# Reading a binder's interface with DsrR

A methionine on a strand of DsrR, an intracellular sulfur oxidation protein from Gammaproteobacteria, offers this 83-residue minibinder both a greasy side chain and a backbone open to hydrogen bonding. Every structure and outcome here is a model's prediction, and none was measured at the bench.

Target sequence: MFKVTPAAAEQVRNAAKQGGTEGMALRLAAQKHADDTYDYRMGFDEASEDDIRITSKGIEIVMAPEYVPLLDNTTLDFVQLDDGDAQFVFINPDDANYTPPAN

Starting binder: MIEVIRVKKKNFIVVILRDLDTDRYYQLTIRQIGDELKVILSILRVSKGGTPVIQFIFDEAKSVEEAIEKAKEIIEEVKKEEQ

This is the structural model for those sequences.
């Protein structure tokens, strides 16, 4: 099941407040490439009738059913990386681009 | 080259942009608040260590067309920085 950390949930709420999208859902999508790398999309949107809806840490998350298997083992986090401010990251062990924190 | 591939218009305007060079997709969410359009651009980029990250960039625009043009410029600048 897709999960959101408390830090990521708080930052999503902050972004919604700053951008004027409070009350909207967080839409997730992913694309898995032949080399097992993933591309992700995330943004505020309205839920559709066909969406799978998940509430995590008070955040309403929506995704088309086709993306559920791609994101089932993925956690959204908000963490500081070596190169500056904190960023949203996708922790997905199935993604060939995923590098566990070592530094 | 970046092209608009979808615009969804309901209570908010959602624009999907595709980068033809990288086959990445970006989302622009636009809401009118008062006399201004508030804009959120969701950027997929790669950190120095190769980790994919999403960044929200907040902006304002006078029109949807302006919001889209500004988003394209930001995406191109982010791509240059990934080099």
């Amino acid at each position: 099941m897709f999960k959101v950390t408390p830090a990521a949930a708080e930052q999503v709420r902050n972004a919604a407040k700053q951008g004027g999208t409070e009350g909207m859902a967080l839409r997730l999508a992913a694309q898995k490439h032949a080399d097992d790398t993933y591309d992700y999309r995330m943004g505020f949107d309205e839920a559709s009738e066909d969406d799978i809806r998940i509430t995590s840490k008070g955040i309403e998350i929506v995704m088309a059913p086709e993306y559920v298997p791609l994101l089932d083992n993925t956690t959204l986090d908000f963490v500081q990386l070596d190169d500056g401010d904190a960023q949203f990251v996708f922790i997905n062990p199935d993604d060939a681009n995923y590098t566990p924190p070592a530094n | 080259m970046i092209e608009v591939i979808r615009v969804k218009k309901k209570n908010f305007i959602v624009v999907i942009l595709r980068d033809l060079d990288t086959d990445r997709y970006y989302q622009l969410t636009i809401r009118q608040i008062g006399d201004e359009l508030k804009v959120i651009l969701s950027i997929l980029r790669v950190s120095k260590g190769g980790t994919p990250v999403i960044q929200f960039i907040f902006d304002e625009a006078k029109s949807v067309e302006e919001a889209i043009e500004k988003a394209k410029e930001i995406i191109e600048e982010v791509k240059k920085e990934e080099q």

That methionine is target M42. The binder lays I54 and F56 against it and the neighbouring phenylalanines, while I54 pairs its backbone with target F88. Each variant is built on the best design so far, the incumbent, and compared with it.

## T29I and G49H

Binder strand residue T29 touches target M24 and hydrogen-bonds to the target F44 backbone, while loop residue G49 grazes target T99. Together the changes produce looser predicted binding than the incumbent's. I29 loses the bond and most of its packing, although H49 gains a hydrogen bond to target D82. Isoleucine may fit poorly, or the loop may miss its flexible glycine.

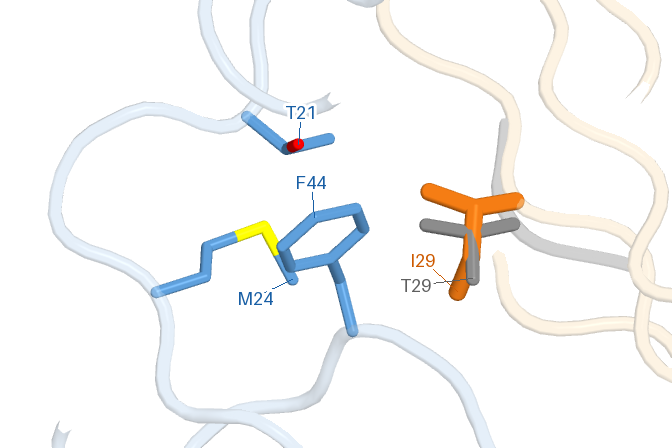
T29I near target T21, M24 and F44, with the old side chain gray, the new one orange and target residues blue. Dashes in these pictures mark polar contacts in a single prediction; some don't hold up in repeat predictions, and the text doesn't count them.

## Y25R and Q55L

On the binder's strands, Y25 rests against target R41 and Q55 brushes target Q87. If tested, this variant should come out level with the incumbent. R25 makes only glancing contacts and L55 none that persist. New hydrogen bonds elsewhere, to target Q31, R41 and Q87, may compensate.

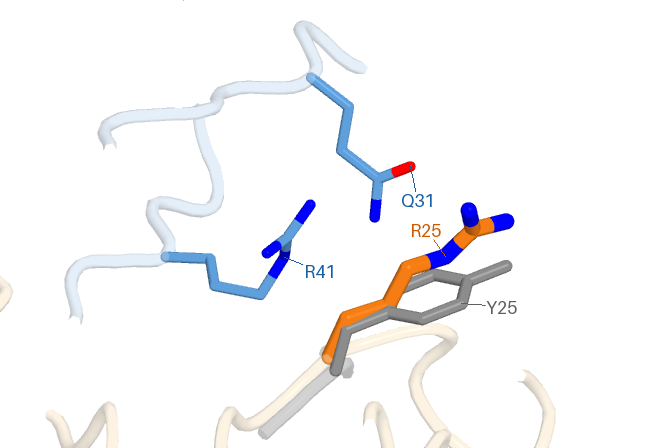
Y25R with target Q31 and R41.

## Q55E and F58R

Binder Q55 skims target Q87, and F58, on the same strand, covers target helix residues A15, Q18 and G19. The pair is likely a major setback. The model cannot place the binder reliably, leaving no contacts to read. Arginine plausibly suits that small, largely nonpolar patch badly, though the glutamate may contribute.

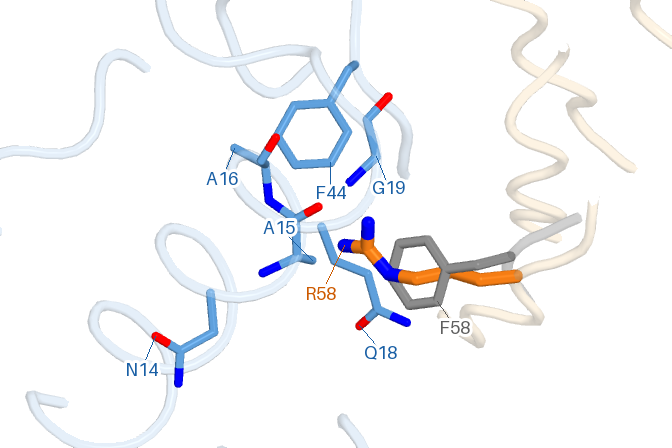
F58R laid onto the earlier design's pose, beside target N14, A15, A16, Q18, G19 and F44.

## T29V and V53I

Binder T29 meets target M24 and the target F44 backbone, and strand residue V53 leans on target Q87. These changes give equivalent predicted binding. V29 cannot make threonine's hydrogen bond, while the longer I53 also reaches target F88 and V89. Either the effects offset each other or neither matters much.

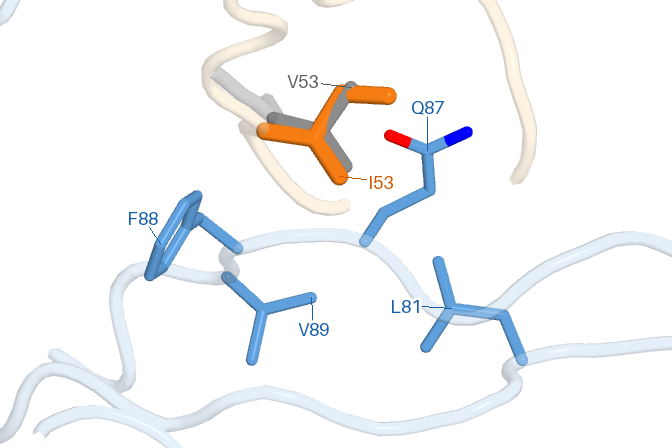
V53I among target L81, Q87, F88 and V89.

## G50D and F58I

Binder G50 lies lightly against target N97, and F58 sits on the target helix. In a test, this variant should fall far behind the incumbent. No dependable complex emerges. Aspartate may disturb a backbone shape that needs glycine, but this variant cannot separate the changes.

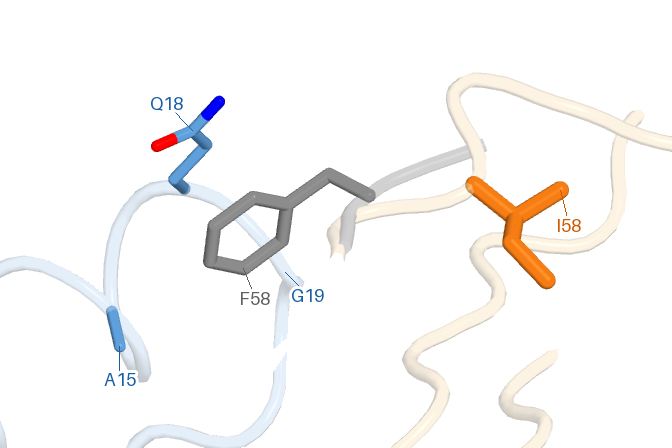
F58I laid onto the earlier design's pose, near target A15, Q18 and G19.

## Y25D and V53I

Binder Y25 contacts target R41, and V53 contacts target Q87. The combination is likely a wash. D25 scarcely reaches the arginine, probably because it is too short to exploit the opposite charge. I53 again extends to target F88 without a net gain.

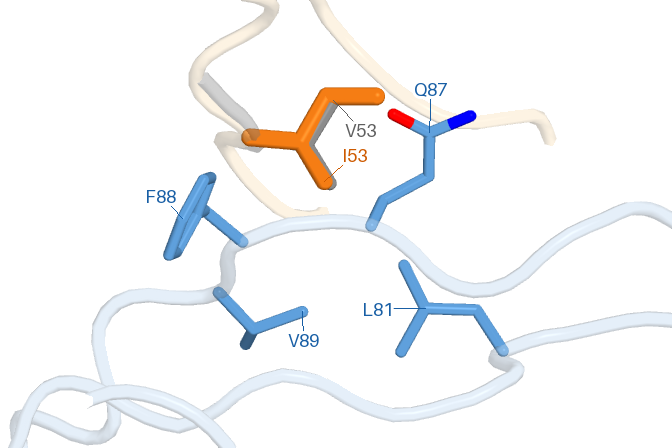
V53I beside target L81, Q87, F88 and V89.

## Q27H

Binder strand residue Q27 lies over target G43 and hydrogen-bonds to the target F44 backbone. Histidine here produces tighter predicted binding and becomes the incumbent. H27 keeps the bond and adds packing against target M42 and D45, although binder N11 lets go of target E46. A flat, polar ring probably suits the surface that the target's glycine leaves open, covering it while still satisfying the backbone.

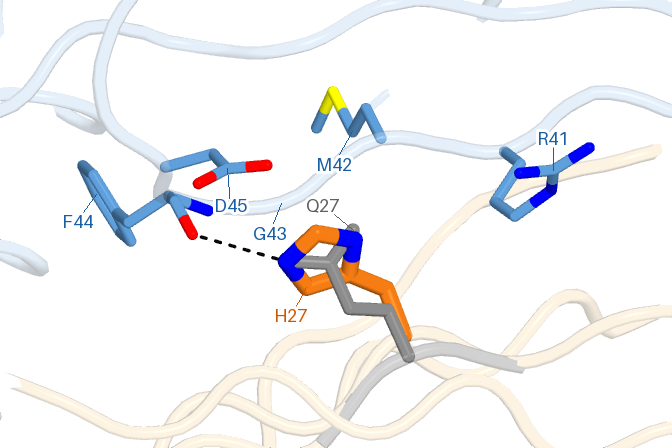
Q27H over target R41, M42, G43, F44 and D45.

## F12Y

Binder loop residue F12 nestles against target M24, D45 and E46. Tested against the incumbent, tyrosine should finish about even. Y12 keeps target M24 and E46 but loses D45, and its hydroxyl finds no partner on the target. The shared ring probably does the useful work.

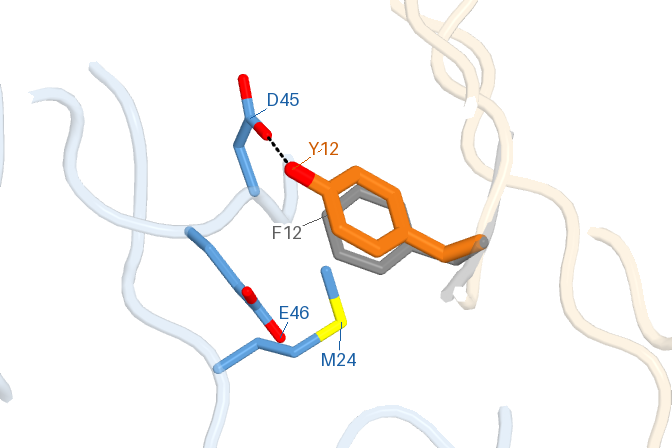
F12Y with target M24, D45 and E46.

## I13E and F58I

Binder strand residue I13 has no lasting contact with the target, while F58 covers target A15, Q18 and G19. The pair is likely an improvement, and both changes are carried forward. E13 stays off the target, and I58 keeps A15 and Q18. Binder K9 replaces K8 in the salt bridge to target D45, and K8 no longer crowds the like charge of target R27.

That relief may explain the gain, though neither change is isolated. Isoleucine can evidently serve at binder position 58, which casts suspicion on G50D in the earlier pairing, although that background lacked H27.

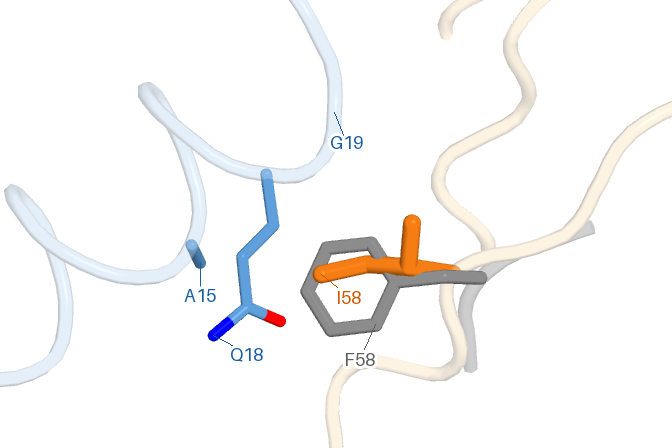
F58I against target A15, Q18 and G19.

## S42A and Q55P

Binder strand residue S42 hydrogen-bonds to the target M42 backbone, and Q55 grazes target Q87. The changes yield weaker predicted binding. A42 trades the bond for packing against the methionine, and P55 still only brushes the glutamine. Proline, lacking an amide hydrogen, may distort the binder strand between I54 and F56, though the alanine cannot be cleared.

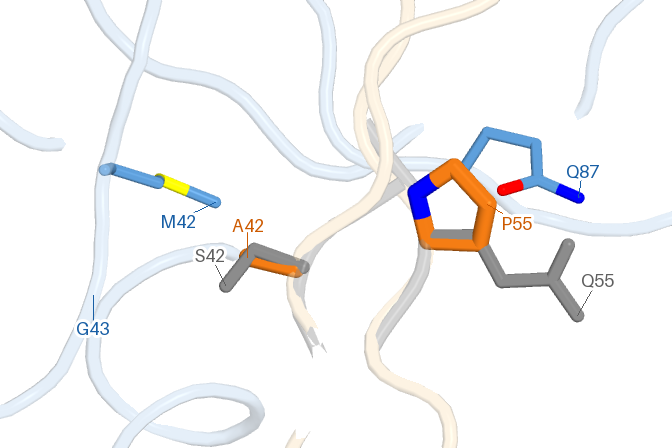
S42A and Q55P with target M42, G43 and Q87.

## H27L and Q55R

Binder H27 covers target M42 and G43 and bonds to the target F44 backbone, while Q55 remains at the fringe by target Q87. If tested, this variant should trail the incumbent badly. L27 loses the bond and most of the packing, and R55 merely skims target F88. Losing the polar ring is the likelier cause, although the arginine may add to it.

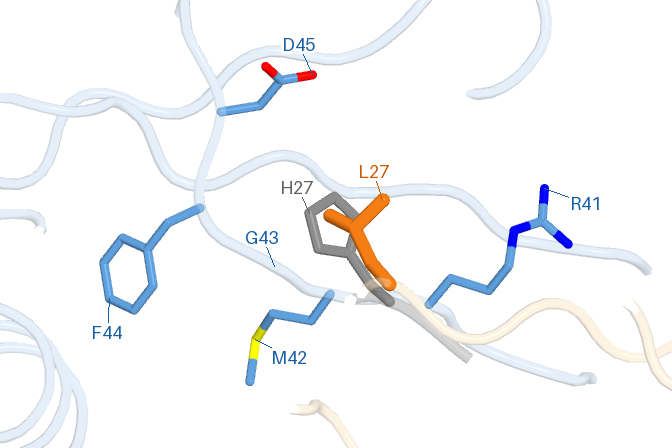
H27L beside target R41, M42, G43, F44 and D45.

## K9Y and L44M

Binder loop residue K9 forms a salt bridge with target D45, and strand residue L44 touches target D39. This pair is likely a severe setback. The model settles on no trustworthy arrangement. Tyrosine cannot supply lysine's charge and methionine is floppier than leucine, so either could be responsible.

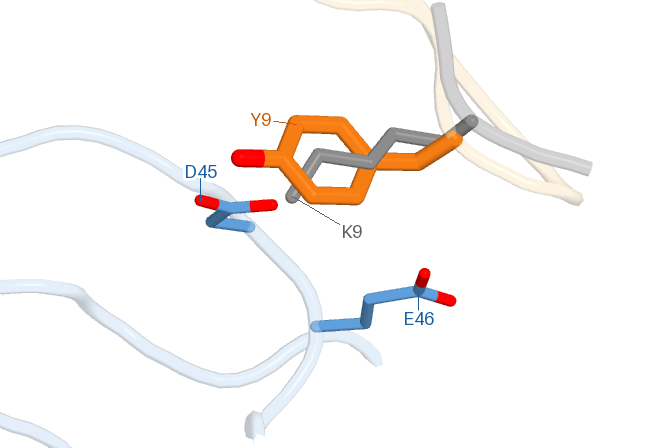
K9Y laid onto the earlier design's pose, near target D45 and E46.

## Y25E

Binder Y25 lies against target R41. Glutamate in its place gives predicted binding comparable to the incumbent's. E25 makes the salt bridge that aspartate missed, but the cost of shedding water and losing the ring's packing may cancel the benefit.

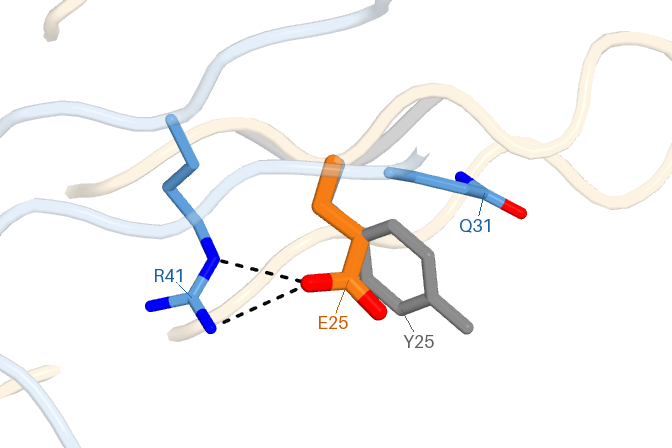
Y25E with target Q31 and R41.

## S42G and L44F

Binder S42 bonds to the target M42 backbone, and L44, further along its strand, meets target D39. If tested, this variant should come out far ahead, and it becomes the incumbent. G42 gives up the bond, while binder F44 spans target D39 and Y40. Binder R24, Y25 and H27 gain packing against target D39, Q31 and R27, respectively.

Removing the serine side chain may let the surfaces settle closer as the larger ring fills space beside target Y40. The credit belongs to the pair.

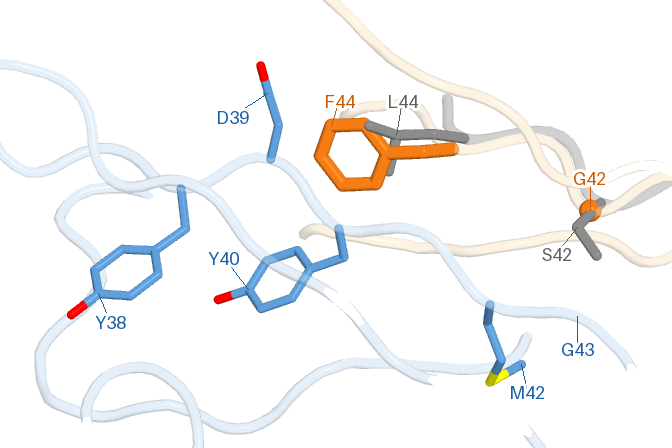
L44F and S42G with target Y38, D39, Y40, M42 and G43.

## I16V and I54E

Binder strand residue I16 grazes target R41, while I54 sits among target Y40, R41, M42 and F90 and pairs its backbone with target F88. The changes are likely a large step backward. V16 slips off the target, and E54 keeps the backbone pairing but packs only against M42. A carboxylate in this largely hydrophobic cluster is the probable cause, though it is not tested alone.

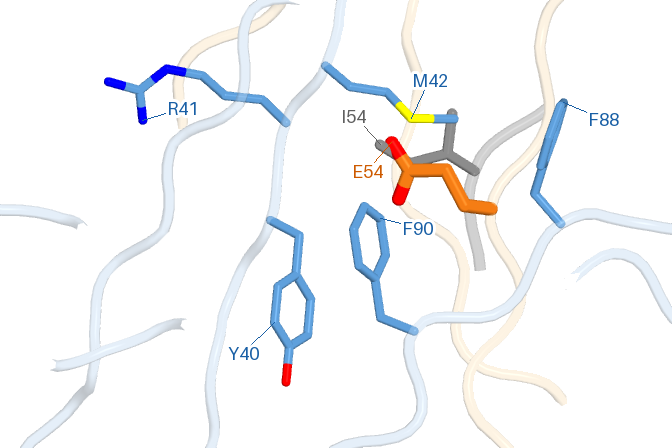
I54E among target Y40, R41, M42, F88 and F90.

## K9R and R31K

Binder K9 pairs with target D45 and touches target E46, and strand residue R31 hydrogen-bonds to the target G20 backbone. These swaps produce looser predicted binding. The contacts all survive, but R9 also approaches target R27. Repulsion there may explain the loss, or K31 may make a poorer bond.

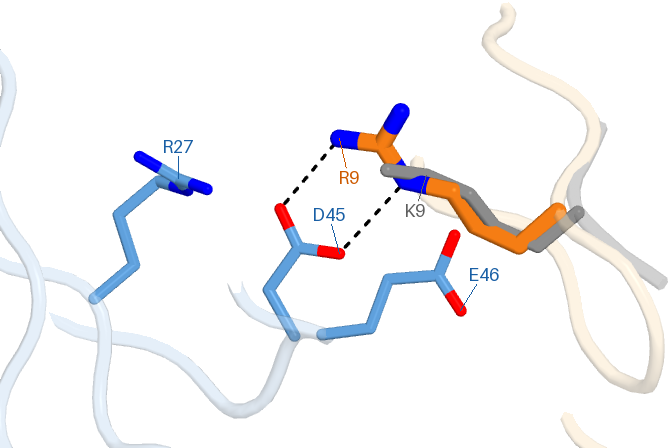
K9R with target R27, D45 and E46.

## What DsrR asks of a binder

The best design carries I13E, Q27H, S42G, L44F and F58I. Its interface is modelled with confidence, and it is predicted to bind far better than the start.

Final binder: MIEVIRVKKKNFEVVILRDLDTDRYYHLTIRQIGDELKVILGIFRVSKGGTPVIQFIIDEAKSVEEAIEKAKEIIEEVKKEEQ

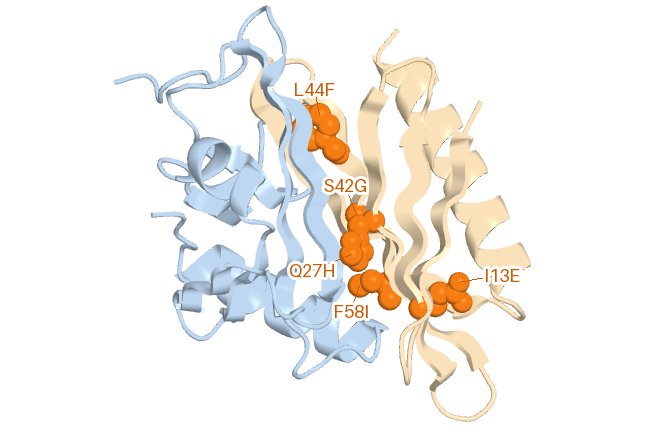
The whole final complex, target pale blue and binder pale orange, with side chains that differ from the start as orange spheres.

The predictions favor a hydrophobic binder strand paired with the backbone of target F88 and F90. It carries I54 and F56 against target M42 and its aromatic neighbours, and a nonpolar residue at 58 against the target helix. Histidine is favored at binder 27, covering target G43 and bonding to the target F44 backbone, as is glycine at binder 42 together with phenylalanine at 44.

At the rim, the predictions favor binder K9 by target D45 and accept either phenylalanine or tyrosine at binder 12. Binder position 25 tolerates either charge, and 53 takes valine or isoleucine. On the evidence of paired changes, they discourage charge at binder 54 or 58, leucine at 27, aspartate at 50, proline at 55, and positive side chains that stray toward target R27.